# Editing a minibinder against a Frankiaceae sterol-binding domain protein

The site on this target, a sterol-binding domain protein from Frankiaceae, posed a mixed chemical problem. Its hydrophobic side chains lay among charged and polar groups, so a binder had to cover the former without leaving the latter buried and unpaired.

Target sequence: MPQTLPDLAAFSLEELVAYTGGLSDAALTELMSGPERTTLLDEYFGRIARQAIPEKIKGQDAVVHFHITERPDGGVDYYEMVVRDGACTISKQVVESAKVTVTLDGVRFIKLISGKADPTKWFLTRKLKISGDMIFGGKVMSWFDIPTP

Starting binder sequence: GRRRRLRRIIRRAERILRRLERLLAEQRRRGMKEEIDLMLKYAGGFVYHLEEEDLELDEDLDEEIDPDDPVELSMAYIHVRRVYRAARRRLAQ

Predicted starting complex, target first:
């Protein structure tokens, strides 16, 4: 497999989900451990924000934090999702308090948005951590039109 | 083989569910009823597809859960019930 990603800016969310969903677990691990990790995460979060369903987010005011763990340097990638005034935005600057924080590694994040998740198993085995209002977190997931394979 | 594996998963799930139901009932009596009921209602509604080859249950799953944590108990119950129903469905096919 080449180490460089294709031009992700040209991909739709459906194409991006198909691309990463076609990768083996070993290939996903390599991708999330390599130099293209941040590019891929940024592209996924940006595309998810654009999939917010207008009718579902109208009138909502919510902040959700995502902590994407197992970064090769031991750090964590942070994303702040704000749904407010009929819009959904993603920022890597965490400036507001969140009602729910979702913590998982990069490979599991890709699997979650690709419809290959087992989130109850991941929660029970400490691979997925949800802090704060878990019931609200479930509601927020319904606001986005994420393709499944 | 396949049928024996599914029957084992089903029997294990039944044992674990009985214990989780007792533990959840205790937490409801201790004042956590509303939290448990809401958790089971909303988290149990997530739609996830389980492939047959991914169906599995650890024998000691219920022993590794904090019996005083209603969130963990509820998530375990949802998970085991989903695996149980999937295994029964597959065995009937």
């Amino acid at each position: 497999m080449p180490q460089t990603l294709p031009d992700l800016a040209a991909f739709s969310l459906e194409e991006l989900v198909a691309y990463t969903g076609g990768l083996s677990d070993a290939a996903l691990t390599e991708l999330m451990s390599g130099p293209e990790r941040t590019t891929l995460l940024d592209e996924y979060f940006g595309r998810i924000a654009r999939q917010a369903i207008p009718e579902k987010i109208k009138g909502q005011d919510a902040v959700v934090h995502f902590h994407i763990t197992e970064r090769p340097d031991g750090g964590v990638d942070y994303y702040e999702m704000v749904v407010r005034d009929g819009a959904c935005t993603i920022s890597k600057q965490v400036v507001e308090s969140a009602k729910v924080t979702v913590t998982l590694d990069g490979v599991r994040f890709i699997k979650l948005i690709s419809g290959k998740a087992d989130p109850t198993k991941w929660f029970l085995t400490r691979k997925l951590k949800i802090s704060g209002d878990m019931i609200f977190g479930g509601k927020v997931m319904s606001w986005f039109d994420i393709p499944t394979p | 083989g396949r049928r024996r594996r599914l029957r084992r998963i089903i029997r294990r799930a039944e044992r674990i569910l009985r214990r989780l139901e007792r533990l959840l009932a205790e937490q409801r009596r201790r004042g956590m009823k509303e939290e448990i009921d809401l958790m089971l209602k909303y988290a149990g509604g997530f739609v996830y597809h389980l492939e047959e080859e991914d169906l599995e249950l650890d024998e000691d799953l219920d022993e590794e859960i904090d019996p005083d944590d209603p969130v963990e108990l509820s998530m375990a119950y949802i998970h085991v019930r989903r695996v149980y129903r999937a295994a029964r469905r597959r065995l009937a096919q």

Every statement about binding rests on a predicted score for the interface, and the structures were likewise computed, not measured.

The binder had 93 residues, so all residues numbered above 100 here are the target's. Initially, binder helix 3 lay against target T120, F123 and L124, while helix 2 met M134 and I135. Each step edited the template, meaning the best design so far.

## P70->Y/M75->L

With P70->Y/M75->L, both in helix 3, computed binding went down. Neither residue at position 70 touched the target consistently. L75 kept methionine's contacts with target T120 and F123, but binder H79 lost its hydrogen bond to T120, suggesting that the helix sat differently.

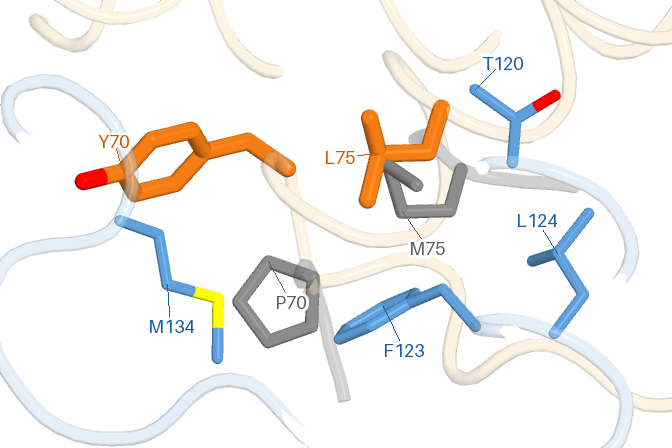
M75->L and P70->Y near target T120, F123, L124 and M134, with old side chains gray, new ones orange and target residues blue. In every panel, a dashed line is a polar contact in that particular model; the description keeps to bonds found in a majority of the models.

## A76->V/H79->W

The A76->V/H79->W variant was expected to be a far weaker binder. In the template, both helix 3 residues touched target L124, and H79 also met K121 and hydrogen-bonded to T120. The variant could not be placed reliably, so crowding by the larger side chains was only a possible cause.

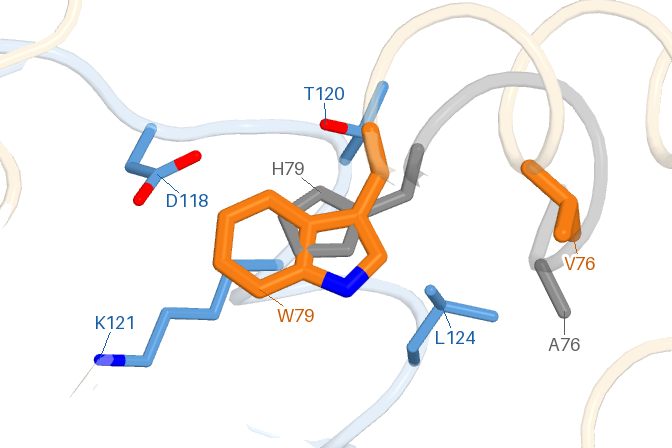
H79->W and A76->V beside target D118, T120, K121 and L124.

## Y42->E/H79->W

Y42->E/H79->W was inferior by the score. Y42, in helix 2, had only grazed target I135, and the new binding geometry was uncertain. Two losses sharing W79 cast suspicion on the bulky indole without isolating it.

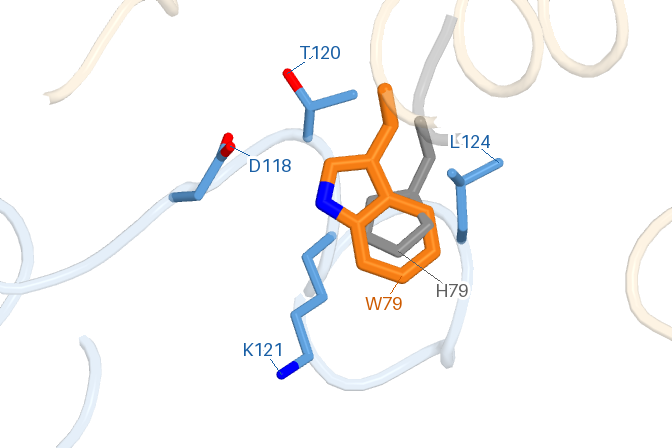
H79->W with target D118, T120, K121 and L124.

## M75->R/A76->S

Computed binding went down sharply with M75->R/A76->S. The original residues had covered target T120, F123 and L124, and no dependable arrangement emerged for their replacements. Charged and polar groups probably suited this largely nonpolar patch poorly.

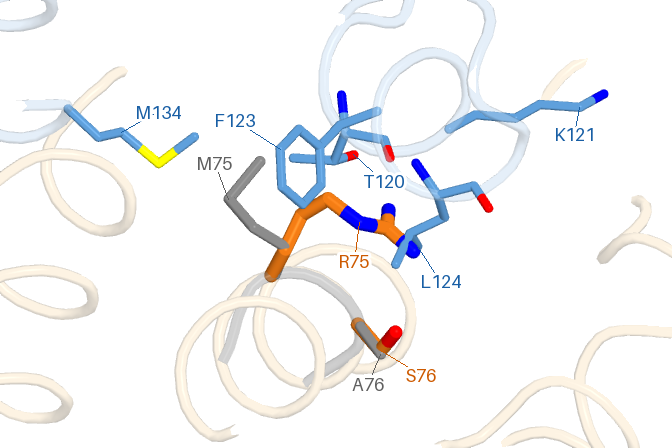
M75->R and A76->S, overlaid on the template's pose, near target T120, F123 and L124.

## L38->K/E72->S

L38->K/E72->S was expected to reduce affinity. K38 in helix 2 still lay against target I135, but S72 in helix 3 gave up the salt bridge to R126 and scarcely reached L124. Binder V71 also left M134, and H79 traded its T120 contacts for a hydrogen bond to D118.

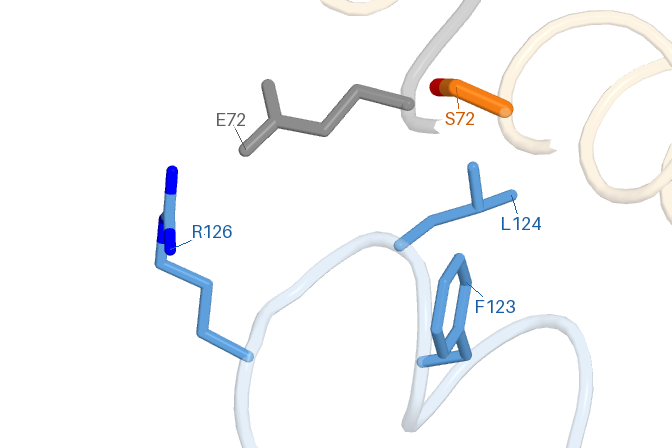
E72->S beside target F123, L124 and R126.

## M39->F/M75->A

M39->F/M75->A gave a design predicted to bind more weakly. Position 39 in helix 2 shifted from target M134 to I135, and the short A75 touched F123 and L124 but not T120. Binder H79 lost its hold on T120 and L124, which new loop contacts with target L112 and D118 apparently did not offset.

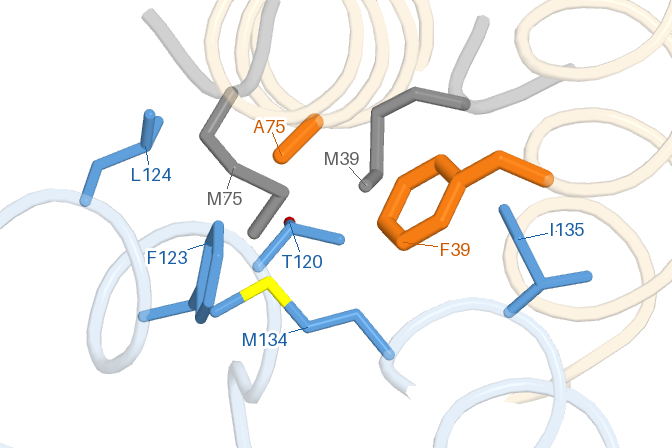
M75->A and M39->F with target T120, F123, L124, M134 and I135.

## F46->Y/A76->R

F46->Y/A76->R left computed binding essentially unchanged. Loop residue 46, previously without a stable contact, now met target P119 and M141, while R76 stayed against L124. Other gains included a salt bridge from binder D58 to K121, so the contacts did not explain the flat result. The starting design remained the template.

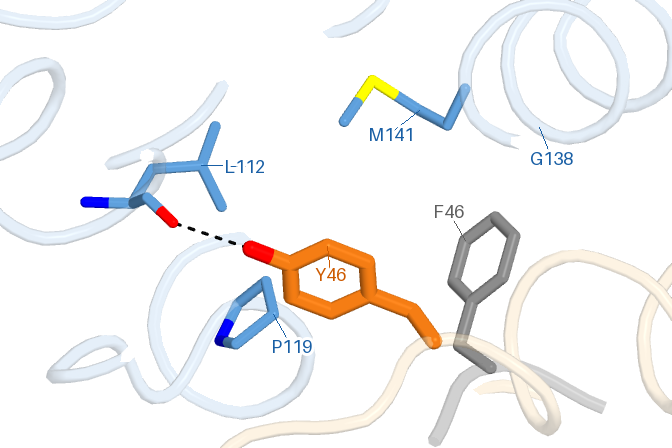
F46->Y near target L112, P119, G138 and M141.

## E72->R/H79->Y

E72->R/H79->Y was expected to enhance affinity and became the template. R72 lay along target F123 and L124 and hydrogen-bonded to their backbone, although its charge now sat near R126. Binder E64 took over the salt bridge to R126, perhaps easing that repulsion. Y79 lost histidine's hydrogen bond to T120 but still covered K121 and L124, and binder M75 now reached L124 too. Fuller coverage of this hydrophobic patch may have driven the gain, though neither edit was tested alone.

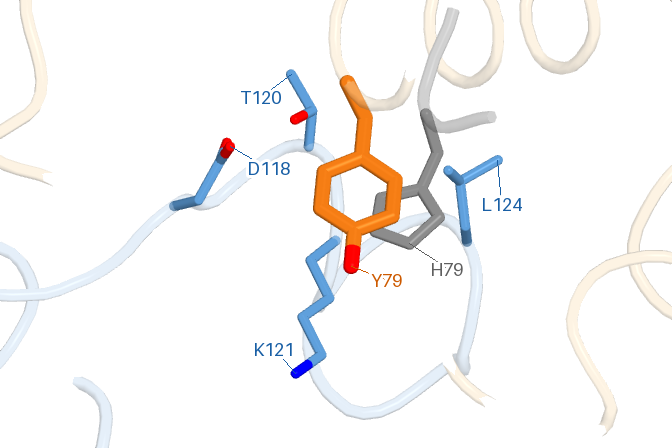
H79->Y beside target D118, T120, K121 and L124.

## Y48->F/M75->K

Against the new template, Y48->F/M75->K was far inferior by the score. Loop residue 48 kept target A117 and P119 while exchanging D118 for G115. K75 touched T120, F123 and L124 just as methionine had, so the cost may have come from burying a charge.

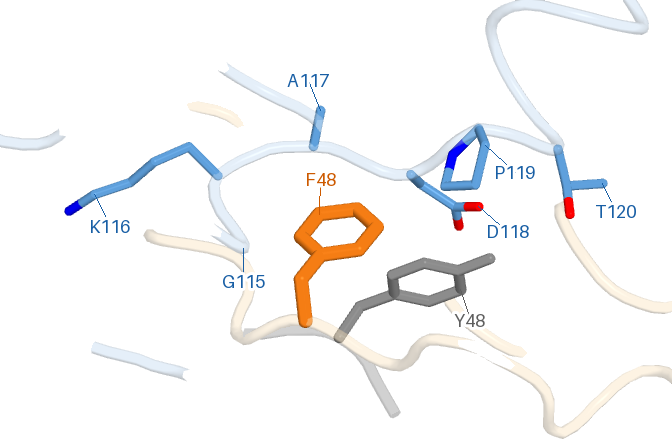
Y48->F along target residues G115 to T120.

## A43->Y/E64->L

Computed binding went up with A43->Y/E64->L, and both edits were carried forward. In helix 2, A43 had only brushed target T120, whereas Y43 rested on M134 and G138 and hydrogen-bonded to their backbone. Glycine's lack of a side chain plausibly let the ring approach. In the loop, L64 surrendered the R126 salt bridge, kept L124 and added T125. Either edit, or both, could have supplied the benefit.

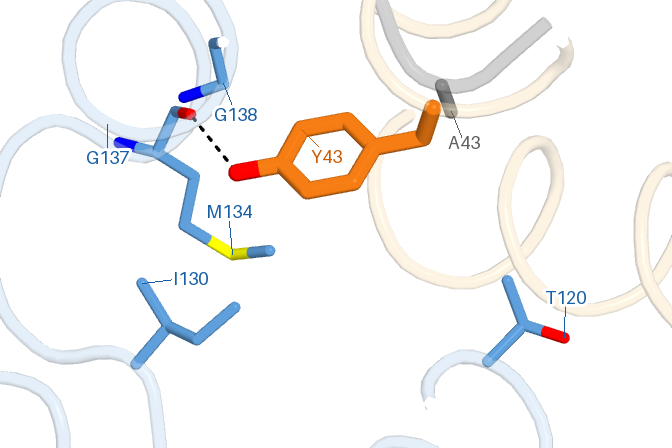
A43->Y with target T120, I130, M134, G137 and G138.

## Y43->F/Y79->E

Y43->F/Y79->E was expected to reduce affinity greatly, and its placement on the target was unreliable. Phenylalanine lacked the hydroxyl for bonding to the backbone of target M134 and G138, while glutamate replaced the ring covering K121 and L124 with a charge. Both losses may have mattered.

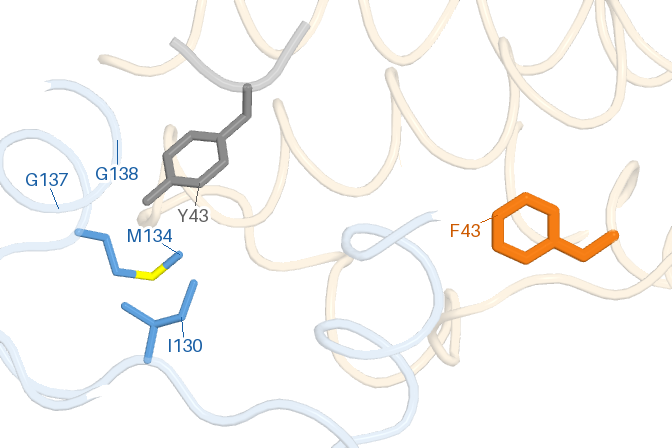
Y43->F, overlaid on the template's pose, near target I130, M134, G137 and G138.

## Y43->L/V71->L

A weaker binder was predicted for Y43->L/V71->L. L43 retained contact with target G138 but lost M134 and the backbone hydrogen bonds. L71 in helix 3 added I135 to its M134 contact, and binder M39 also reached M134, yet this extra packing seemed a poor substitute.

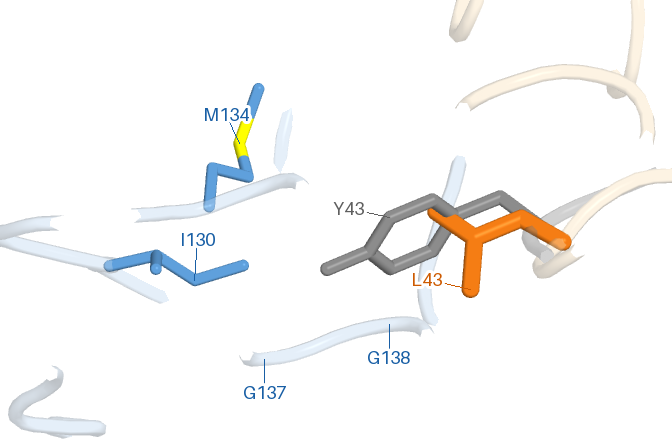
Y43->L beside target I130, M134, G137 and G138.

## Y43->I/I78->R

After Y43->I/I78->R, computed binding fell steeply. I43 lost target M134 and G138 and merely skimmed T120. In helix 3, I78 had leaned on T120, whereas R78 found no lasting partner. Both helices thus gave up contacts, which could account for the size of the drop.

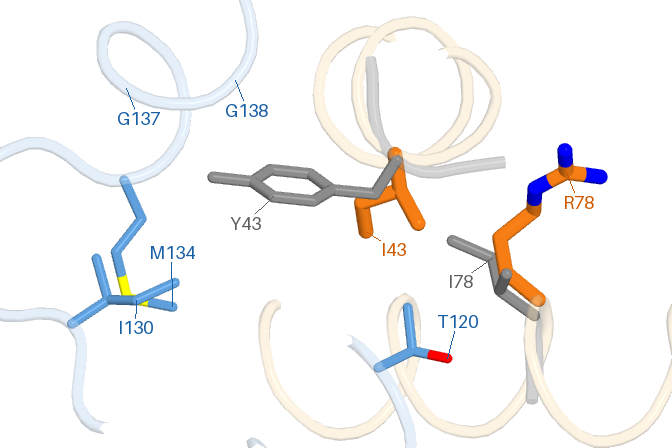
Y43->I and I78->R with target T120, M134 and G138.

## Y48->F/M75->L

By the score, Y48->F/M75->L was inferior to the template. F48 stayed on the target loop, exchanging K116 for P119, but lacked the hydrogen bond that Y48 now made to the A117 backbone. L75 kept target T120 and F123 and swapped L124 for M134. Branched leucine may have fitted less well than flexible methionine.

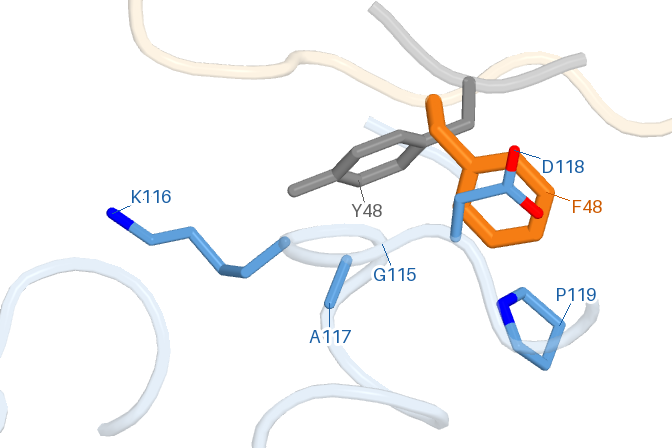
Y48->F along target residues G115 to P119.

## Y48->E/L64->F

Y48->E/L64->F lowered computed binding. E48 lost target G115, K116 and the A117 hydrogen bond, and brought a negative charge close to D118, where repulsion was likely. F64 kept L124 and touched R126 instead of T125, with an effect that could not be separated.

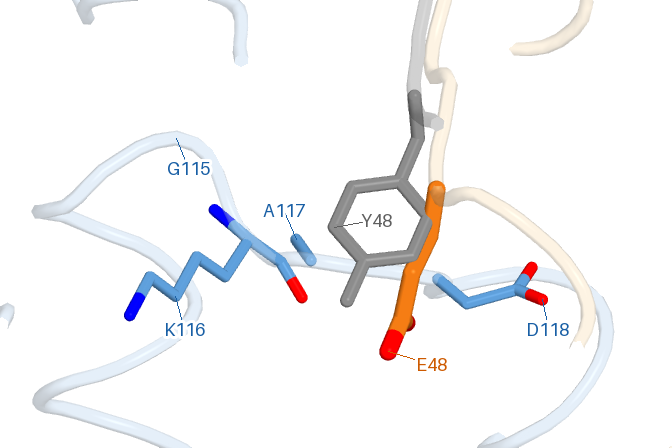
Y48->E beside target G115, K116, A117 and D118.

## The combined edits: A43->Y/E64->L/E72->R/H79->Y

The best design overall carried these four edits. It was far superior to the start by the score, and its interface was predicted with confidence.

Final binder sequence: GRRRRLRRIIRRAERILRRLERLLAEQRRRGMKEEIDLMLKYYGGFVYHLEEEDLELDEDLDELIDPDDPVRLSMAYIYVRRVYRAARRRLAQ

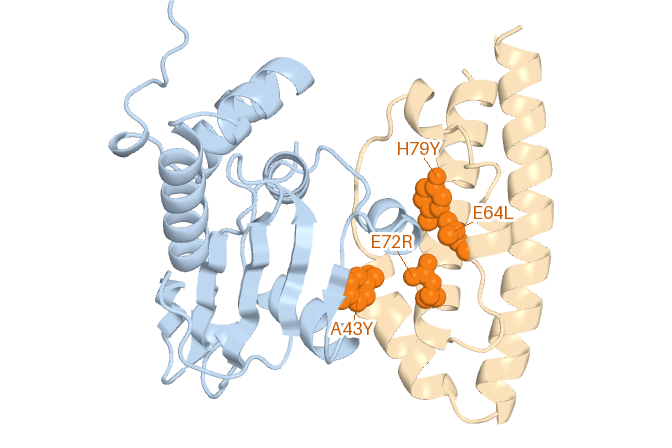
The whole final complex, with the target pale blue, the binder pale orange and side chains that differ from the start as orange spheres.

## What the predictions favored

Because edits came in pairs, preferences at single positions are inferences. The predictions favored side chains that both packed against the target and hydrogen-bonded to its backbone: binder Y43 at M134 and G138, Y48 at the loop around A117, and R72 at F123 and L124.

Along binder helix 3, they favored flexible, uncharged M75 over target T120, F123 and L124, with nonpolar I78 on T120 and aromatic Y79 against K121 and L124. Hydrophobic L64 extended this cover to target T125. Binder R82 paired with D118, though it was never varied.

The predictions argued against charge at binder positions 75 and 78, acid at 48, tryptophan or glutamate at 79, leucine or alanine in place of M75, and loss of the tyrosine hydroxyl at 43 or 48. Salt bridges to target R126 appeared dispensable when the binder covered the neighboring hydrophobic patch and engaged exposed backbone.